# A nanobody against a Bet v I/major latex protein domain

The target is a Bet v I/major latex protein domain-containing protein from Lamiales: MGKLVSQISIRWEGEVFQLFLSPNHFSNICPDIIHSVDLVASQWGSVDSIILWNYNIEIIEAVNYENKSIRYKVIEGDVMQVYNEFKICVDVSAINEEENLVTWTNEYDKKSEAMPEPTLILEAGLAMTKQIENHPIIFPN

The starting binder is a nanobody of 114 residues: QVQLVESGGGLVQAGGSLRLSCAASGSSFRFLNAGWYRQAPGKQRELVAAIRFLGITNYADSVKGRFTLSRDNAKNTVYLQMNSLKPEDTAVYYCNVGGRRSYWGQGTQVTVSS

The two are predicted to dock like this:
């Protein structure tokens, strides 16, 4: 089992955690990173909801509204060709009214020692988070 | 928006080689899958080769061992090296970034004469 963690602080006037709960807006925010986000089953922001993120199907395993934390498990897609297990946590901590510290955690089990560390997947999360700063305020549906 | 510019097509003798290039302008596609499709007259467009953002490559059976797909993220470019070309490789080759509903190039003709 491996683990990568990285953080980025961003300034945005909206509710950052709500974007991650209802992530359908990311294909408009950063289409060069997140081409599509589709709800496959259940409801946005719900535990056990199933979401297609670009090329991977992910299920929400846990949401903590008080700590503003979401954990996804990858269940199908390109990622599962490299890893036996892959989980993505995103945590949002308010620095002040407009600044948020966003923490991305990848927890993974490589199929073999020859498989790469998931630095590119972590970088994608950081890059999409940075793009929030450049987007108009959006309210989730 | 991502705009794709293909190059490197042309006429070549059987057994020869060509290198196709697909350069994206405006935005990086390092986080997206990319690939090449082809369409011969009277046939459906078919996948030739794909490279995923995690580096996994897939090839159509008809081109395995002869074609090599690579990606240069610094140049925002995908390459298809085509060796040991056969007349049945004759087609219009299309670059794709992001999957079927994403960005497509206009196509480049490859003609392999016997």
């Amino acid at each position: 089992m491996g683990k990568l963690v990285s953080q980025i602080s961003i300034r945005w006037e909206g509710e950052v955690f709500q974007l991650f709960l209802s992530p359908n807006h990311f294909s408009n925010i950063c289409p060069d990173i997140i081409h599509s986000v589709d709800l496959v089953a259940s409801q946005w922001g719900s535990v056990d909801s199933i979401i297609l993120w670009n090329y991977n199907i992910e299920i929400i395993e846990a949401v903590n509204y008080e700590n503003k934390s979401i954990r996804y498990k990858v269940i199908e897609g390109d990622v599962m060709q490299v890893y036996n297990e892959f989980k993505i946590c995103v945590d949002v901590s308010a620095i002040n009214e407009e600044e948020n510290l966003v923490t991305w955690t990848n927890e993974y089990d490589k199929k073999s020692e020859a498989m790469p560390e998931p630095t590119l997947i972590l970088e994608a999360g950081l890059a999409m988070t940075k793009q929030i700063e450049n987007h108009p305020i959006i309210f989730p549906n | 928006q991502v705009q794709l510019v293909e190059s490197g097509g042309g006429l070549v003798q059987a057994g020869g080689s060509l290198r196709l290039s697909c350069a994206a302008s405006g935005s990086s596609f390092r986080f997206l899958n990319a690939g090449w499709y082809r369409q011969a007259p009277g046939k459906q467009r078919e996948l030739v080769a794909a490279i995923r953002f995690l580096g996994i490559t897939n090839y159509a059976d008809s081109v395995k061992g002869r074609f090599t797909l690579s990606r240069d993220n610094a140049k925002n470019t995908v390459y298809l090296q085509m060796n040991s070309l056969k007349p049945e490789d004759t087609a219009v080759y299309y670059c794709n970034v992001g999957g079927r509903r994403s960005y497509w190039g206009q196509g480049t003709q490859v003609t392999v004469s016997s």

The site combines a target loop, P31 to H35, with nearby Y55 and helical surfaces around D78 and from L120 to A127. It offers both hydrophobic side chains and acidic ones, notably D32, D78 and E123. Residues are numbered sequentially along each chain, without an antibody numbering scheme.

All structures and outcomes here are computed, and none has been confirmed by experiment. Each variant is made from, and compared with, the best design so far, called the current lead.

## The edges of CDR1 and CDR3

S27L replaces a CDR1 serine that hydrogen-bonds to and packs against the target's D32. Modelled in complex with the target, the variant is seemingly a weaker binder. It finds no reliable pose, perhaps because leucine is too bulky beside that aspartate, and the starting design remains the lead.

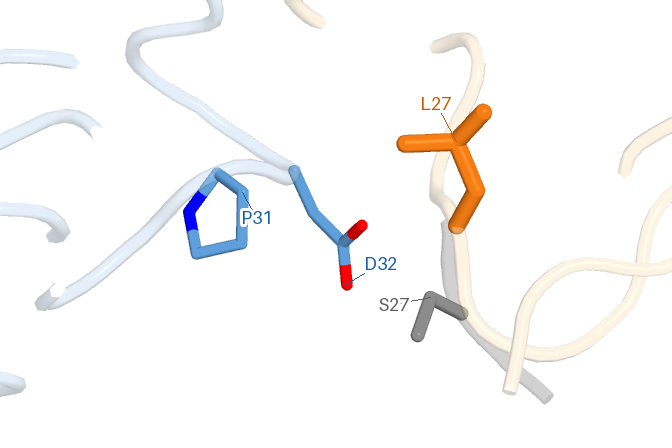
S27L laid onto the earlier pose near target P31 and D32, with the old side chain gray, the new one orange and target residues blue. Dashes in these pictures mark polar contacts in a single prediction; the discussion ignores those that don't recur across predictions.

S102L changes a CDR3 serine that only grazes the target's H35. With this mutation, the binder is predicted to bind more avidly, and it becomes the current lead. The leucine makes no lasting target contact, but the pose shifts: the binder's R30, I56 and R100 gain contacts with target L120, D78 and S27, respectively, while its own S27 leaves D32. The benefit is presumably indirect.

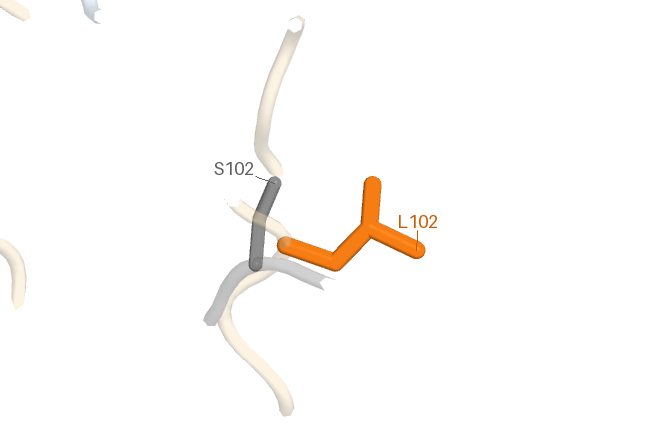
S102L, with the old binder laid onto the new pose and no target residue close enough to draw.

## The hydrophobic patch and the rim around D32

S28D alters a CDR1 serine that brushes target D32, and F53M a CDR2 phenylalanine resting on target L120. The variant shows much better predicted binding, and both mutations are carried forward. D28 has no steady partner, whereas M53 packs on L120 and I121, and the binder's N33 and R52 settle against target Y55. Flexible methionine may suit this helical surface, though neither mutation can be credited alone.

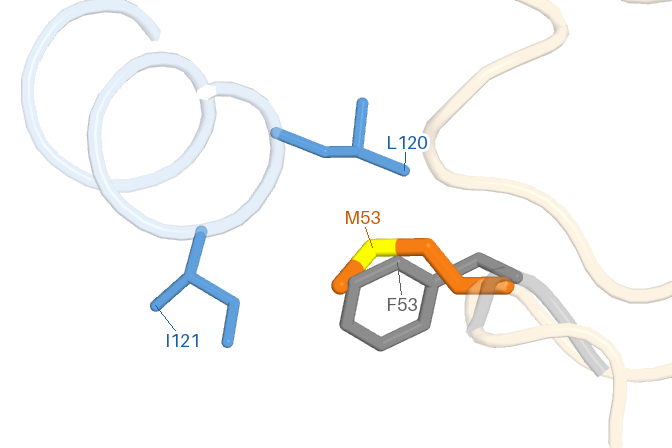
F53M beside target L120 and I121.

M53F restores the ring over target L120 and I121, while Y103N removes a CDR3 tyrosine that hydrogen-bonds to and packs on target D32. The modelled variant is seemingly a far weaker binder and is discarded. F53 reaches the same two residues as methionine, but N103 loses hold of D32. That makes the missing tyrosine a suspect, without clearing the phenylalanine.

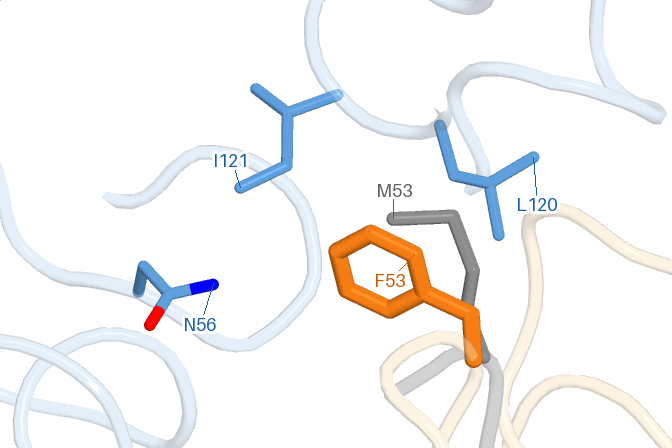
M53F with target N56, L120 and I121.

L32I and Y103L change two binder residues that both lean on target D32. With this pair, the binder is expected to bind much less avidly, so the lead stands. I32 keeps its packing, but L103 makes no stable contact, and the binder's F31 loses a backbone hydrogen bond to H35. Leucine has no hydroxyl to offer a carboxylate, which may explain part of the loss.

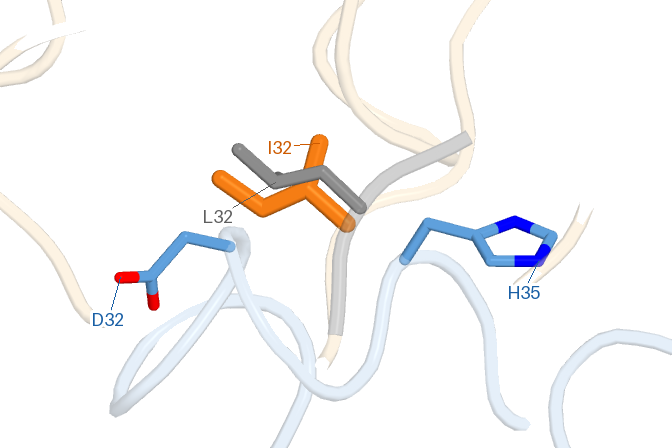
L32I near target D32 and H35.

S27V revisits the binder's serine, which in the current lead again hydrogen-bonds to target D32. The variant shows essentially unchanged predicted binding and is not adopted. Valine packs against D32 instead. The hydrogen bond therefore looks dispensable, and leucine's earlier difficulty more likely reflects its size.

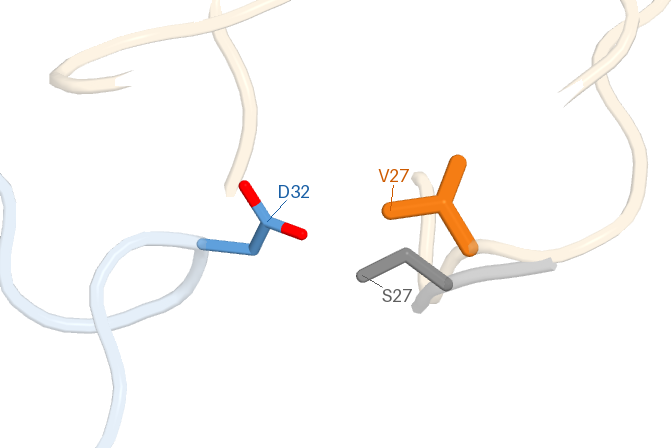
S27V beside target D32.

## The centre of the interface

F31E replaces a CDR1 ring that packs on target I33, L120, E123, A124 and A127, and N33T an asparagine that hydrogen-bonds to and packs on target Y55. In the model, this variant is seemingly a far weaker binder, with no dependable pose, and is dropped. Glutamate would put a negative charge in a largely hydrophobic pocket beside E123, and threonine may be too short to reach Y55.

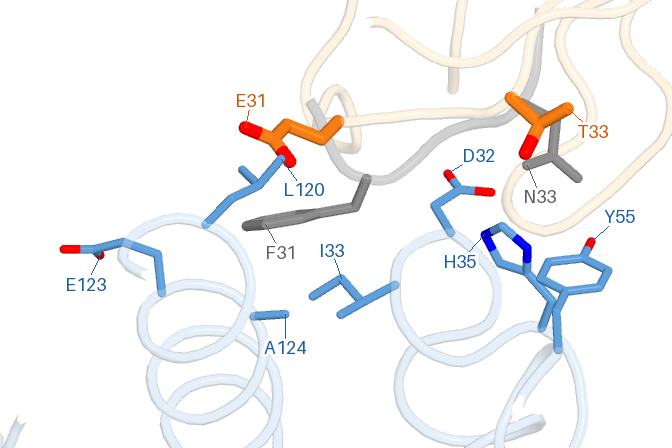
F31E and N33T laid onto the earlier pose, among target D32, I33, H35, Y55, L120, E123 and A124.

L54F enlarges a CDR2 leucine lying against target D78, V79 and I121, and Y103M replaces the tyrosine on D32. The binder is predicted to bind far less avidly, and neither mutation is kept. F54 touches V79, V82, Y83, P116 and I121, but the pose shifts, F31 slips off target A127, and M103 has no steady contact. The ring's wider reach apparently cannot offset the losses elsewhere.

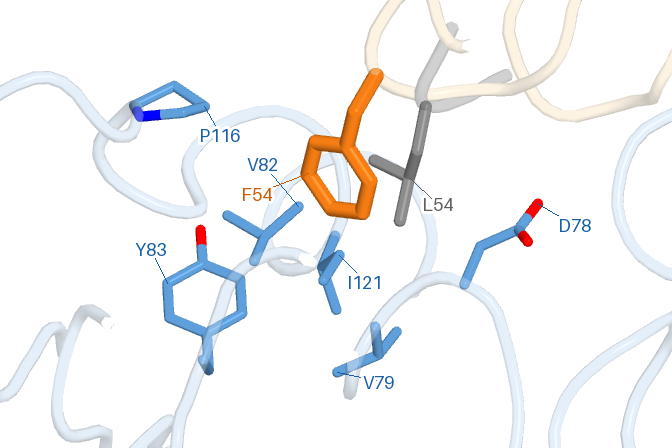
L54F among target D78, V79, V82, Y83, P116 and I121.

G98F adds a ring to a CDR3 glycine that scarcely meets target H35, while Y103P substitutes for the tyrosine on D32. The variant shows much poorer predicted binding, leaving the lead unchanged. F98 packs on target Y55 and forms a backbone hydrogen bond with it, but the binder's R52 loses its packing there and P103 has no lasting partner. The new ring may merely displace existing contacts, and proline may also distort the loop.

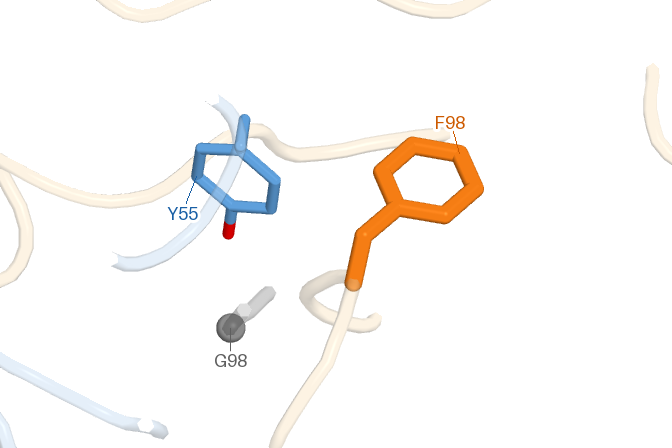
G98F beside target Y55, with the old binder laid onto the new pose.

L54S shrinks the leucine on target D78, V79 and I121, and R101W replaces a CDR3 arginine packed against target P31. The modelled variant is seemingly a much weaker binder and is set aside. No convincing pose emerges. Serine would leave hydrophobic surface uncovered, while tryptophan would remove a positive charge near target D32, and either could be responsible.

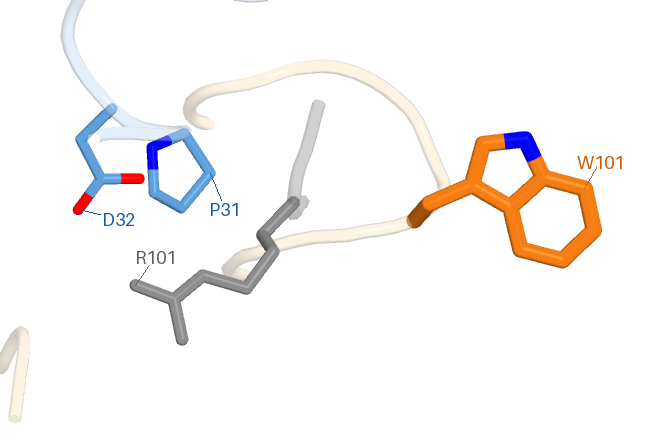
R101W laid onto the earlier pose near target P31 and D32.

## The CDR1 pocket and the target loop

F31L trims the ring in the pocket between target I33 and the L120–A127 helix. It comes with R100K, at a CDR3 arginine that hydrogen-bonds to target S27 and N28 and packs on S27, P31 and H35. With both, the binder is expected to bind more avidly, and this variant becomes the current lead.

L31 packs on only I33, E123 and A124. K100 keeps the arginine's packing and its bond to N28, and adds backbone-to-backbone hydrogen bonds with target P31 and I34. The binder's L32 also reaches I33, although its D28 now lies close to the like-charged E123. A closer fit along the target loop may explain the gain, but the two mutations are not separated.

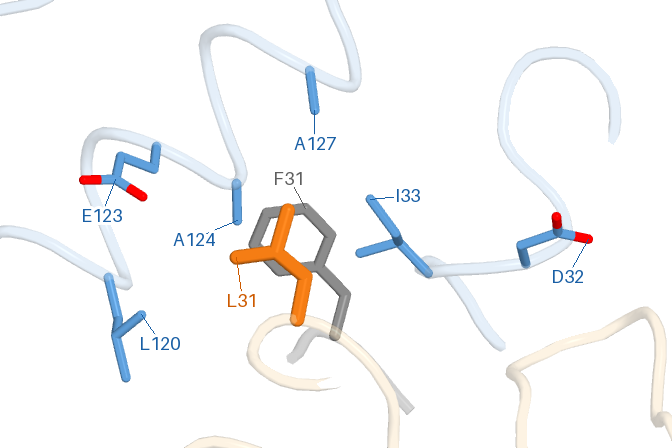
F31L among target D32, I33, L120, E123, A124 and A127.

L31F reverses the change at the leucine on target I33, E123 and A124, while G98H replaces a glycine now grazing D32. The variant shows far poorer predicted binding and is rejected. F31 regains its wider contacts and H98 only skims target H35 and Y55, but the binder's G99 loses its backbone hydrogen bond to P31. Since earlier leads accommodate F31, crowding by histidine is plausible, though unproven.

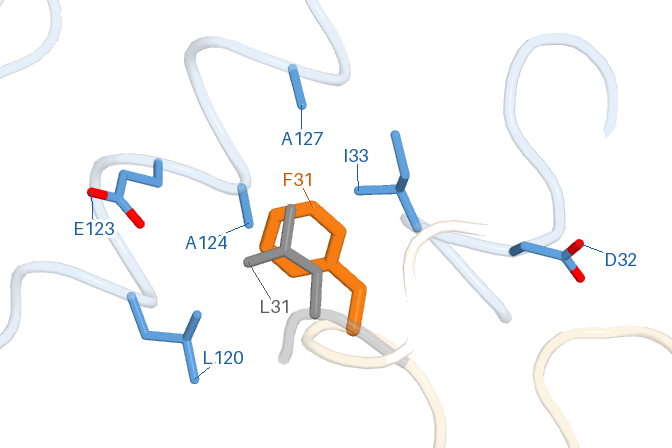
L31F among target D32, I33, L120, E123, A124 and A127.

L32M changes a leucine packed on target D32 and I33, and Y103P again replaces the tyrosine bonded to D32. As modelled, the variant is seemingly a far weaker binder, so the lead holds. M32 touches only D32, P103 makes no steady contact, and G99 loses its backbone bonds to target P31 and D32. The pairing between the two loops appears to loosen.

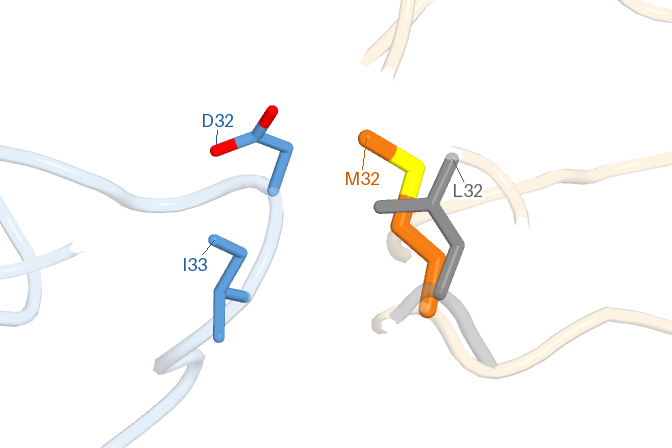
L32M beside target D32 and I33.

## CDR2 packing and the CDR3 backbone

M53H alters the methionine on target L120 and I121, and Y103K the tyrosine on D32. The binder is predicted to bind much less avidly, and the pair is discarded. No reliable pose is found. Polar histidine probably suits the hydrophobic patch poorly, and lysine's charge, although complementary to D32, does not rescue the variant.

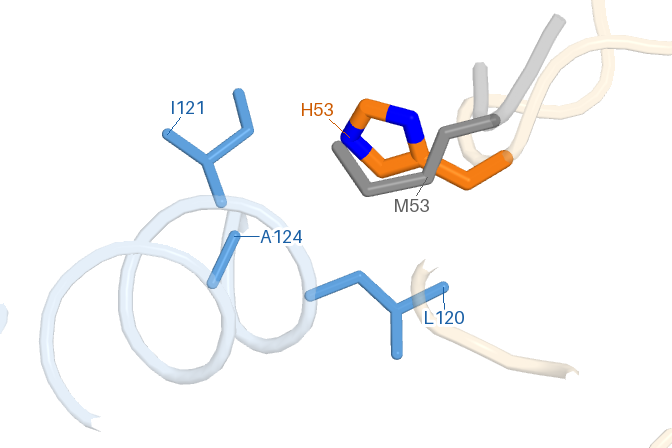
M53H near target L120, I121 and A124.

L54V shortens the leucine on target D78, V79 and I121, while G99D replaces a glycine whose backbone hydrogen-bonds to those of target P31 and D32. The variant shows much poorer predicted binding, lacks a credible pose and is not kept. Aspartate would bring bulk and negative charge close to D32, and valine may underfill the space left by leucine.

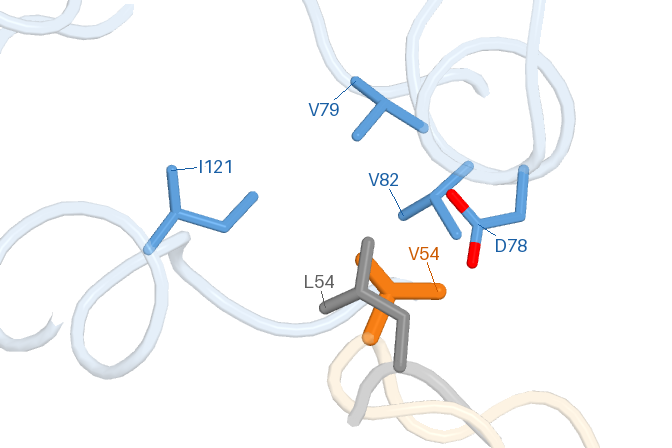
L54V near target D78, V79, V82 and I121.

L31N changes the leucine on target I33, E123 and A124. R101Q changes an arginine that now packs on target P31, shares a backbone hydrogen bond with it and forms a salt bridge with D32. The modelled variant is seemingly a far weaker binder and is dropped. Its pose is unresolved, but a polar amide in the pocket and the loss of a charge pair are both plausible costs.

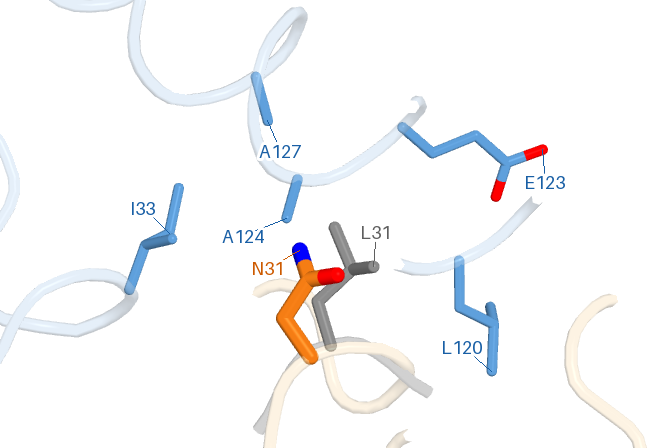
L31N among target I33, L120, E123, A124 and A127.

L54I reshapes the leucine on target D78, V79 and I121, and G99Q replaces the glycine paired with the backbone of P31 and D32. With these, the binder is expected to bind far less avidly, and the lead is retained. I54 keeps all three partners. Q99 packs along target D32 to H35 in place of the glycine's backbone bonds, and the binder's L31 and L32 both lose I33. The glutamine probably wedges the loops apart.

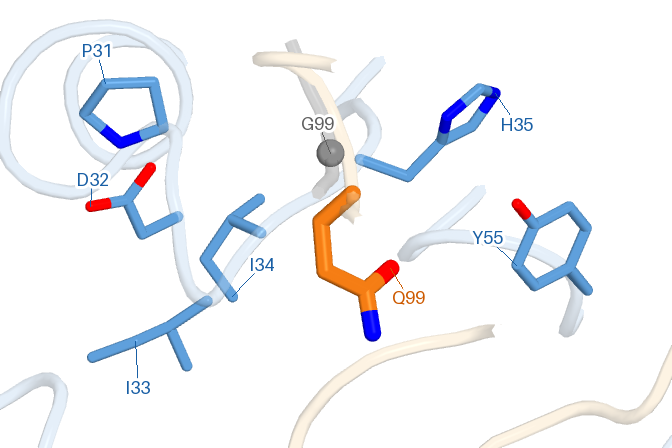
G99Q with target P31, D32, I33, I34, H35 and Y55.

## What this target wants

The best design carries S28D, F31L, F53M, R100K and S102L. It has a confidently modelled interface and is predicted to bind far better than the start. Its sequence is: QVQLVESGGGLVQAGGSLRLSCAASGSDFRLLNAGWYRQAPGKQRELVAAIRMLGITNYADSVKGRFTLSRDNAKNTVYLQMNSLKPEDTAVYYCNVGGKRLYWGQGTQVTVSS

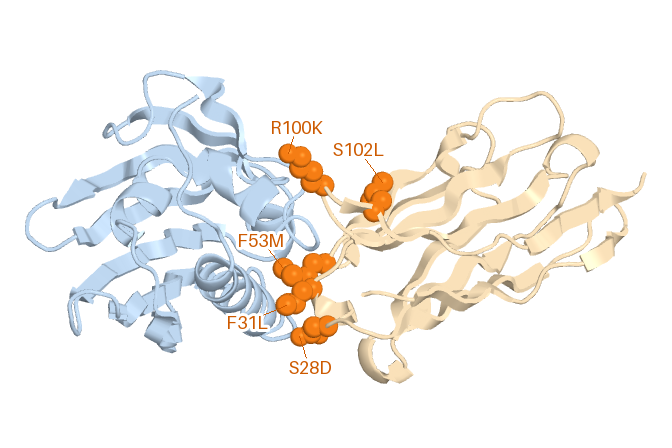
The final complex, with the target pale blue, the binder pale orange and side chains that differ from the start as orange spheres.

The predictions favor hydrophobic side chains at the binder's core contacts: L31 between target I33 and A124, L32 on D32 and I33, M53 on L120 and I121, and L54 on V79 and I121. Around them, the binder's R30, R52 and R101 pair with target E123, D78 and D32, and its N33 hydrogen-bonds to Y55.

In CDR3, they favor glycines at 98 and 99 and lysine at 100, which appear to let the backbone lie against the target loop. They also favor tyrosine at 103, whose ring and hydroxyl suit target D32. Leucine at 102 seems to help indirectly.

The changes to avoid are leucine at 27, polar residues at 31, 53 or 54, added side chains at 98 or 99, and loss of R101 or Y103. Most of these come only from paired mutations, so their individual costs remain inferences.